# Editing a minibinder against a universal stress protein

The surface this binder covers is a stretch of loops and helices where greasy side chains lie among charged ones. It belongs to a universal stress protein from the Bacteroidota/Chlorobiota group, and the binder is an 88-residue helical miniprotein.

Target sequence: MKLRKVLVTTDLSDESRSAVEYAAWLAEGHGAEVVLLYCVDNIPSVAYHTVDLTFDRFREELVRQERRRLDAFAASFGKRLPVPLTVVMTEGNASAAILRYAEKHRIDQIVMNTHGRTGIQHAVLGSIAEKVVRHAPCPVTTIRSASPPRPRSSGKRVSSR

Starting binder: SLREEAERIIEELRPLNKIFAELMDSVLDYFDRGKSHIGDMLPNYVVEQYKGEPKRDPEVLAVLERARAVVTAYYKEVMREKGLRSGQ

The predicted pose of the binder on its target:
Amino acid sequence: MKLRKVLVTTDLSDESRSAVEYAAWLAEGHGAEVVLLYCVDNIPSVAYHTVDLTFDRFREELVRQERRRLDAFAASFGKRLPVPLTVVMTEGNASAAILRYAEKHRIDQIVMNTHGRTGIQHAVLGSIAEKVVRHAPCPVTTIRSASPPRPRSSGKRVSSR
Amino acid sequence: SLREEAERIIEELRPLNKIFAELMDSVLDYFDRGKSHIGDMLPNYVVEQYKGEPKRDPEVLAVLERARAVVTAYYKEVMREKGLRSGQ
Repeated sequence: MKLRKVLVTTDLSDESRSAVEYAAWLAEGHGAEVVLLYCVDNIPSVAYHTVDLTFDRFREELVRQERRRLDAFAASFGKRLPVPLTVVMTEGNASAAILRYAEKHRIDQIVMNTHGRTGIQHAVLGSIAEKVVRHAPCPVTTIRSASPPRPRSSGKRVSSR
Repeated sequence: SLREEAERIIEELRPLNKIFAELMDSVLDYFDRGKSHIGDMLPNYVVEQYKGEPKRDPEVLAVLERARAVVTAYYKEVMREKGLRSGQ
């Protein structure tokens, strides 16, 4: 199997950094590209029934703010990753956006954390990861959230950054 | 706890305006699910738009503002505990 494109997802948390680092390490070993995908969630549908005004301006402001957060998140890795990141932001349902992107761009491997920010401790996978694993057009690697930094050893397996 | 206080105020809001109470329920649910980026932006936006409505009910607005305040405080508490900053 040739690995040309790796898709890694983020919710912009510190916990998601381990998935990004893993994806970059994996991609370097195969000369692959890494795409970092962040999906901005839909607002709750009930909001559209609260006031007479449209939410177009609210949504524009939200997207602008989230773009800044995503760009800052990506920049915070600096040159510590062994490969550059292609940064992508989409909107809507996260699992659907991930699956559509992977199909459309012929992603060879998806990398994601097992859980997002939910803190559901009794589940093996968070709801987004579970849906992606079930429906992905390619293999999915799941990284346990909040993985501790790996200790250094004689055979380093992780970026030293 | 702020989470419990938020629930209490939302229940006070519910008989006055069910739709606003459902909005605040949804915001707390989003927040609990780690979808926190809209948690304080959305309540603030809705309250400010409602203040501008000519048909606004002052009793509804008063409780809605209290609900927004507690929900926002809870949001900030959770973001601090999880190492995330609102708007970063």

At the outset, the binder's second helix lays I19, L23, S26 and Y30 along the target from P44 to T50. Its third helix sets I38, M41, L42, Y45 and V46 against a patch that includes the target's F55, F58 and L62.

All structures and changes in binding described here are predictions, not measurements. Each mutant is compared with the parent, meaning the best design up to that point. Edits always refer to binder residues.

## D40L

The modelled interaction gets much stronger, and this mutant becomes the parent. Position 40, in the third helix, makes no steady contact as either aspartate or leucine, so local contacts don't explain the gain.

The whole pose shifts, however. The binder's R33 gains a salt bridge to target D41, E22 meets target V46, and F20 moves from target T50 to target L53. Meanwhile L23 leaves T50, and Y30 loses its hydrogen bond to the target's N42 backbone. Leucine favors helices more than aspartate does, so it may act through the binder's shape.

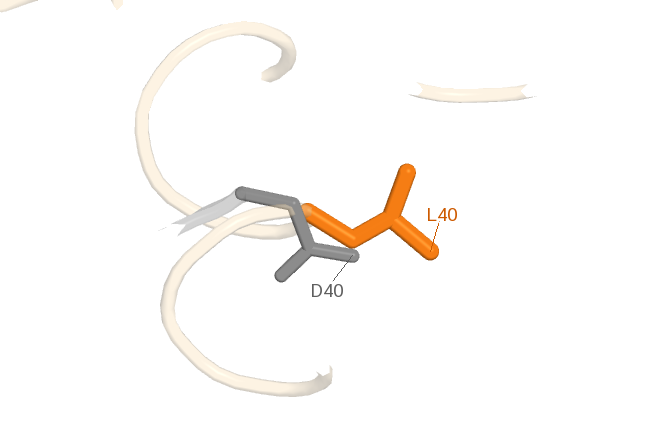
D40L, with no target residue close enough to draw; close-ups show the old side chain in gray, the new in orange and target residues in blue. Throughout, dashed lines are the polar contacts of just the one model drawn; the text follows the consensus of the predictions, so the two can differ.

## I38L/M41R/E53Y

This mutant scores far below the parent and has no reliable placement on the target. In the parent, I38 rests on target L62, M41 spans target F58, E61, L62 and Q65, and the loop residue E53 sits by target D52. Putting arginine's charge against a partly greasy patch is a plausible cost, though the edits cannot be separated.

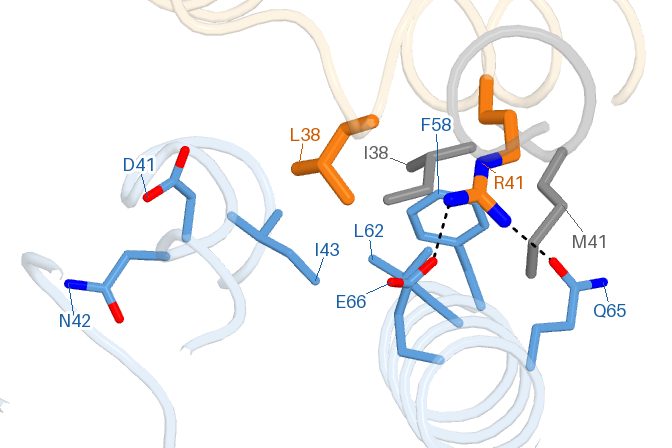
M41R and I38L among target residues including I43, F58, L62 and Q65.

## L23M/R33K/Y50A

These edits are expected to hurt badly, and the model cannot settle on a pose. The parent's L23 fits against target V46, A47 and F55, R33 pairs with target D41, and Y50 only grazes target L53. Methionine keeps the greasiness and lysine the charge, so shape may matter here, or Y50 may support the binder's own fold.

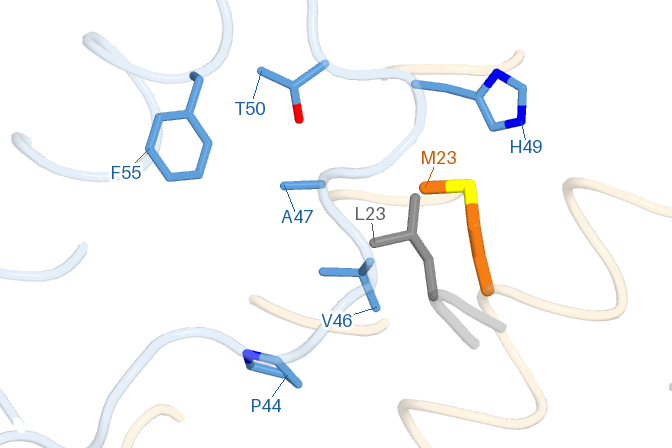
L23M beside target P44, V46, A47 and F55.

## E22Y/K35R/Y45F

The combination is predicted to be strongly deleterious, leaving the binding mode uncertain. It alters E22's contact with target V46 and the loop residue K35, which forms a salt bridge with target D41. It also removes the hydroxyl of Y45, which hydrogen-bonds to the target's T54 backbone while the ring lies among F55, R57 and F58. Phenylalanine cannot make that bond, which may be part of the cost.

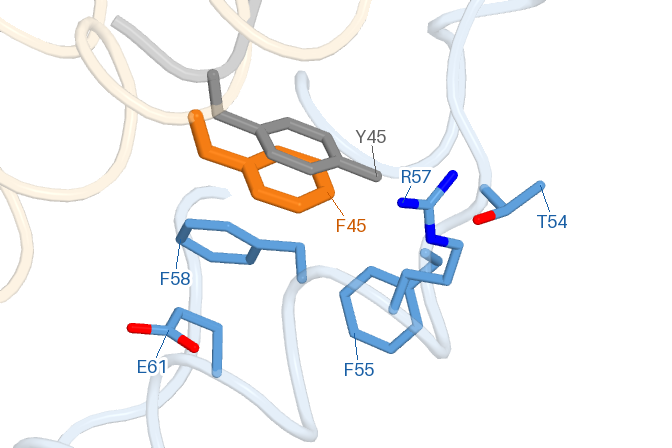
Y45F with target T54, F55, R57 and F58.

## F20L/Q49E/E53L

Together these are predicted to stabilize the complex, and all three carry forward. Q49, in the third helix, only brushed target L53, whereas E49 forms a salt bridge with target R57. The binder's new L53 packs against the target's D52 and L53, replacing a glutamate that sat close to D52's like charge. L20 makes lighter contact than F20 did.

Elsewhere, the binder's L23 reaches target P44, while I19 and E22 ease off target V46 and L42 leaves target F55. Better charge matching probably contributes, though no edit can take sole credit.

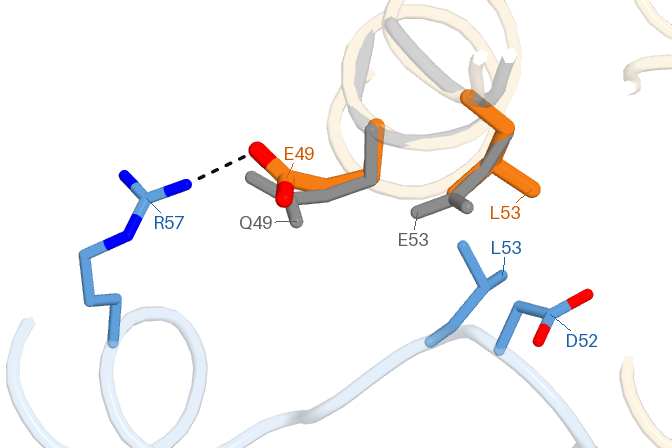
E53L and Q49E near target D52, L53 and R57.

## L23F/Y30I/Y50F

The modelled interaction gets much weaker, with no trustworthy pose. The parent's L23 nestles among target P44, V46, A47 and F55, where a rigid ring may not fit. Y30I also takes an aromatic ring off target P44, while Y50F alters only a glancing contact with target L53.

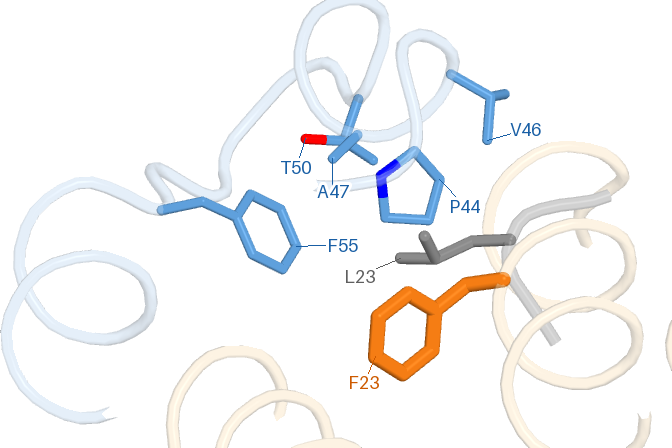
L23F laid onto the parent's pose, by target P44, V46, A47 and F55.

## R33I/K35W/Y45F

This trio is predicted to destabilize the complex severely. Both salt bridges to target D41 disappear: I33 scarcely reaches it, and W35 merely leans on it. F45 stays on target F55 and F58 but loses R57 and the hydrogen bond to T54.

The binder's Y30 regains its bond to the target's N42 backbone and L42 returns to F55, while I19 leaves target H49. Hydrophobic contact appears to be a poor substitute for the lost polar pairings.

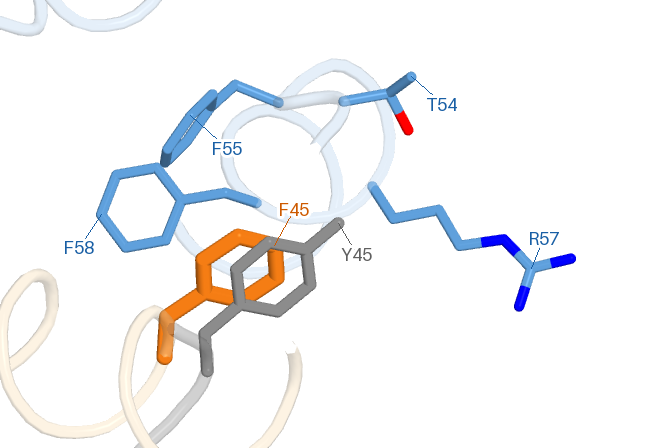
Y45F against target T54, F55, R57 and F58.

## L23F/Y45N

The pair scores far below the parent and yields no dependable pose. Phenylalanine may again crowd the site beside target V46 and A47. Asparagine at 45 can form hydrogen bonds, but it lacks tyrosine's reach toward target T54 and the ring that covered F55 and F58.

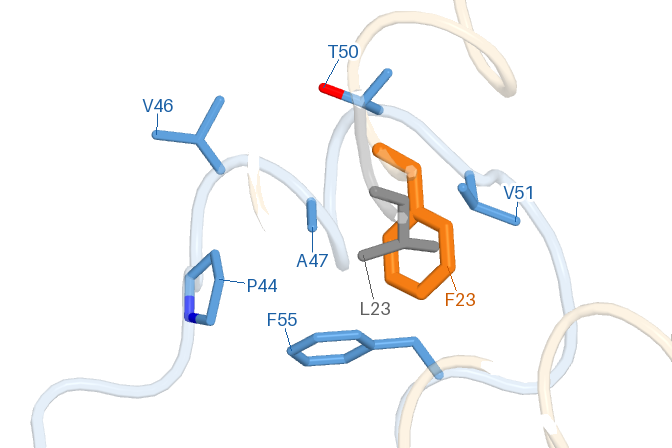
L23F with target P44, V46, A47, T50 and F55.

## L42F/L53I

These edits are expected to hurt. In the third helix, F42 keeps leucine's contact with target F58 and adds target P44. In the loop, I53 touches target D52 and L53 just as leucine did. The contacts don't explain the decline, a reminder that touching more residues need not mean fitting better.

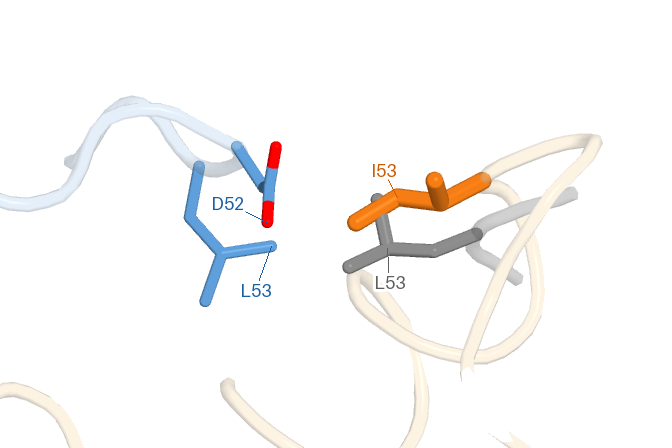
L53I next to target D52 and L53.

## L23E/I38V/L53I

A large loss of binding is predicted, and the binder's position becomes uncertain. Glutamate at 23 would put a charge among the target's nonpolar P44, V46, A47 and F55, making it the likeliest culprit. Valine at 38 also shortens the side chain facing target L62, and I53 changes the branching beside target D52 and L53.

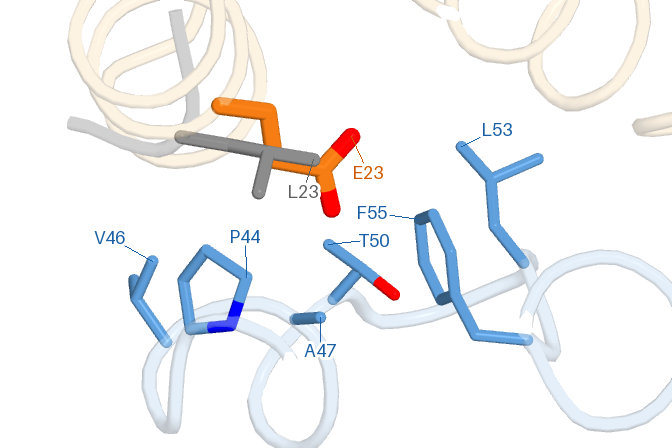
L23E laid onto the parent's pose, among target P44, V46, A47 and F55.

## I19A/H37D/E49A

The modelled interaction weakens sharply, and no convincing pose emerges. The parent's I19 covers target H49 and T50, H37 hydrogen-bonds to target E66 and R69, and E49 pairs with target R57. The alanines give up packing and a salt bridge. Aspartate at 37 might suit R69 but could repel E66.

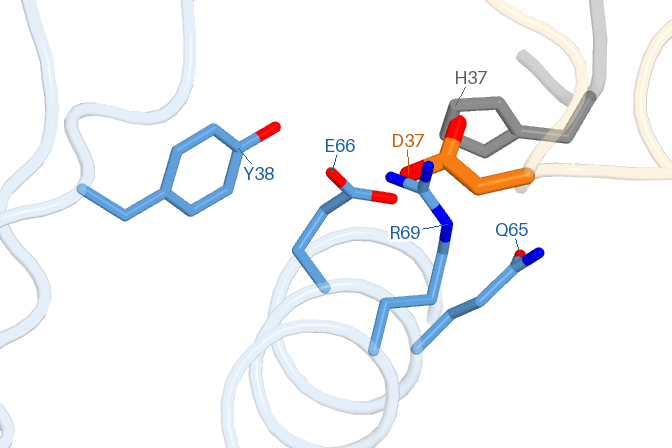
H37D laid onto the parent's pose, near target Q65, E66 and R69.

## I38P

This single edit is predicted to be highly deleterious, with no credible docking. I38 sits early in the third helix and presses on target L62. Proline has less reach, lacks a backbone NH and restricts the chain's geometry, so it could spoil both the contact and the helix presenting it.

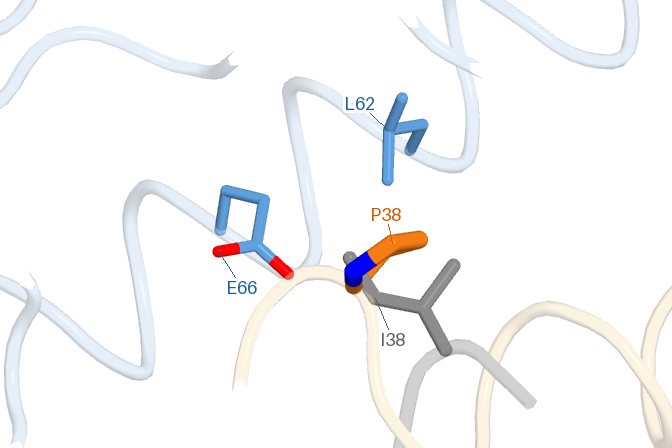
I38P facing target L62 and E66.

## L20Q/R33E/L42V

The mutant scores far below the parent and cannot be placed with confidence. R33E turns the partner of target D41 into a like charge, which probably repels it. L42V shortens the side chain resting on target F58, and L20Q makes a light contact with target T50 and L53 polar.

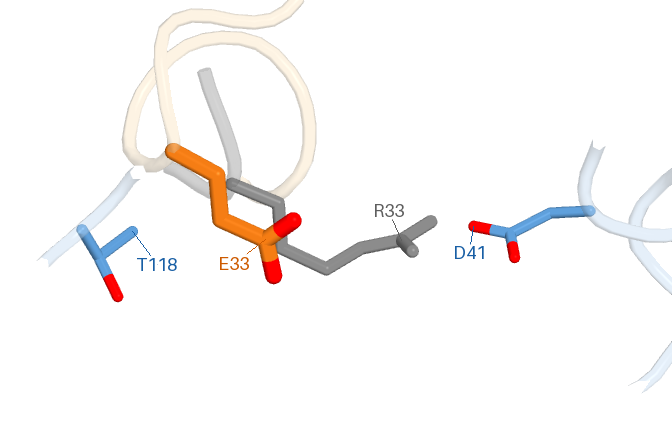
R33E laid onto the parent's pose, with target D41 and T118.

## P43V/S86D

The pair is predicted to be beneficial, and this mutant becomes the parent. Neither position touches the target steadily, before or after, so contacts offer no explanation. Removing a proline from within the third helix may steady the segment carrying M41, L42 and Y45, but its effect cannot be separated from that of S86D in the fourth helix.

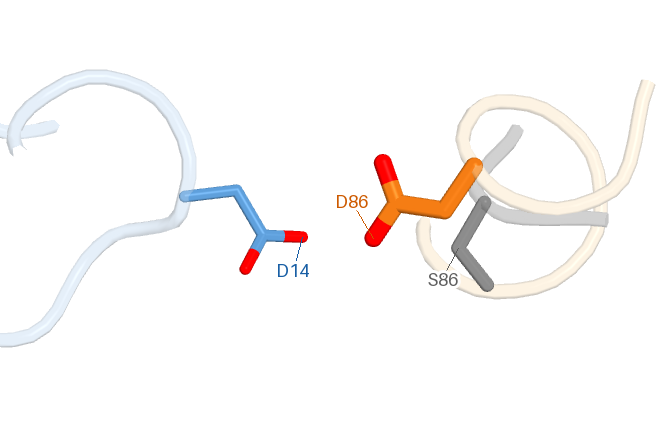
S86D with target D14.

## E22F/K35R/L42V

These edits are expected to hurt considerably. F22 packs on target A47, where glutamate only skimmed V46. R35 keeps the salt bridge to target D41 and adds hydrogen bonds to target Y38 and the D11 backbone, and V42 still touches target F58.

The second helix rearranges, though. I19 and L20 meet target V51, while I19 leaves H49 and L23 loses target V46 and F55. That disturbed packing may outweigh the new bonds.

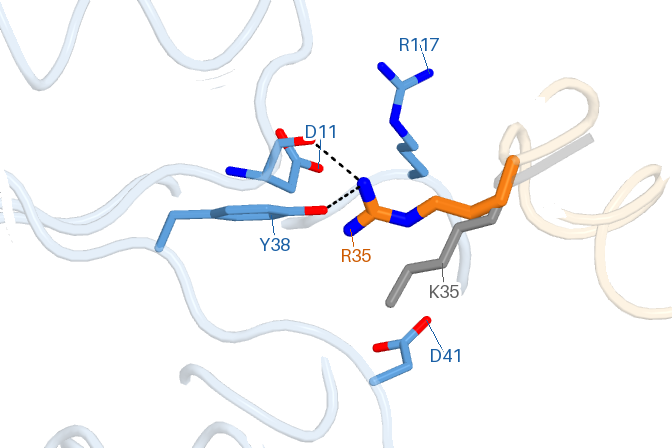
K35R with target D11, Y38, D41 and R117.

## M41V/L53K

The complex is predicted to be far less stable, and its arrangement is unclear. Short, branched valine is unlikely to span target F58, E61, L62 and Q65 as methionine does. Lysine at 53 could in principle pair with target D52, but it replaces a leucine that also packs on the target's L53.

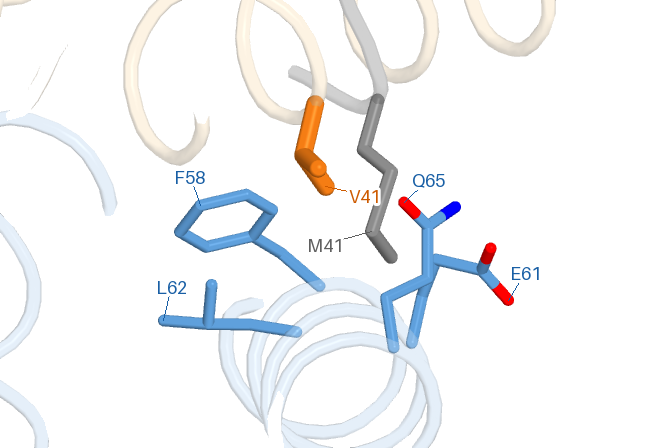
M41V opposite target F58, E61, L62 and Q65.

## L53G

The modelled interaction gets weaker. Glycine loses the leucine's contacts with target D52 and L53. Elsewhere, the binder's Y45 adds packing on target T54 and I19 slips off target H49. Made alone, this edit shows that the leucine contributes in the model, probably through packing, though glycine may also loosen the loop.

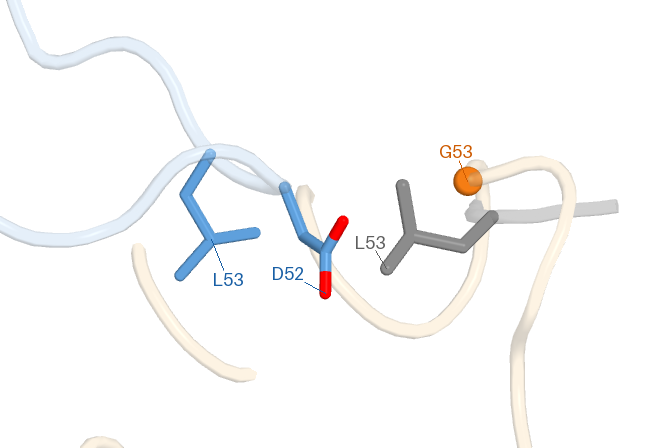
L53G beside target D52 and L53.

## R33E/V46K/L53A

This mutant scores far below the parent, without a well-defined pose. Glutamate at 33 again sets a like charge against target D41. V46K puts a charge where the binder's valine met target F55, and L53A trims the side chain covering target D52 and L53. Any of them could contribute.

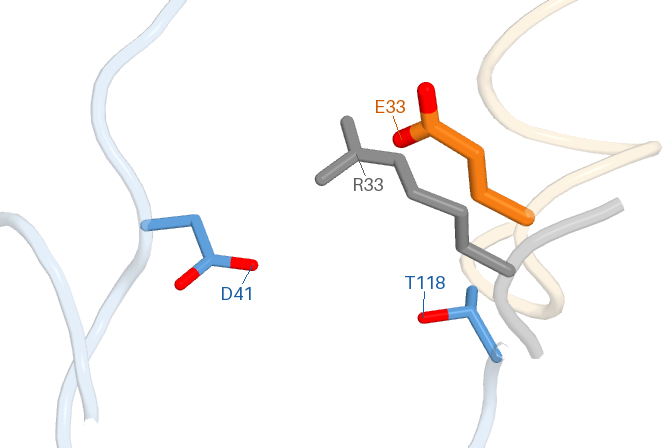
R33E near target D41 and T118.

## What the predictions favor

The best design overall carries F20L/D40L/P43V/Q49E/E53L/S86D. It scores far above the start, and its interface is modelled with confidence.

Final binder: SLREEAERIIEELRPLNKILAELMDSVLDYFDRGKSHIGLMLVNYVVEEYKGLPKRDPEVLAVLERARAVVTAYYKEVMREKGLRDGQ

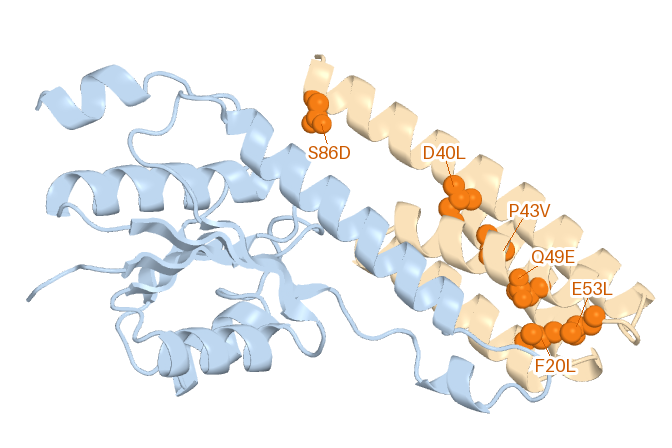
The final complex, with the target in pale blue, the binder in pale orange and side chains that differ from the start as orange spheres.

The predictions favor a hydrophobic core of well-fitting side chains. The binder's L23 sits on target V46, A47 and F55, flanked by I19 on H49 and T50 and Y30 on P44. From the third helix, I38, M41, L42 and V46 cover the target's F55, F58 and L62. Tyrosine suits position 45, offering both a ring for packing and a hydroxyl for the target's T54 backbone.

At the rim, they favor positive residues at 33 and 35 facing target D41, histidine at 37 between target E66 and R69, and leucine at 53 against target D52 and L53. Glutamate at 49 can pair with target R57, though that bridge is not a steady feature of the final model. Positions away from the contact surface matter too, as leucine at 40 shows.

They argue against proline at 38, glycine at 53, a negative charge facing target D41, and charging or resizing the core side chains. Only D40L, I38P and L53G are made alone, so the other preferences are inferences from grouped edits and modelled contacts.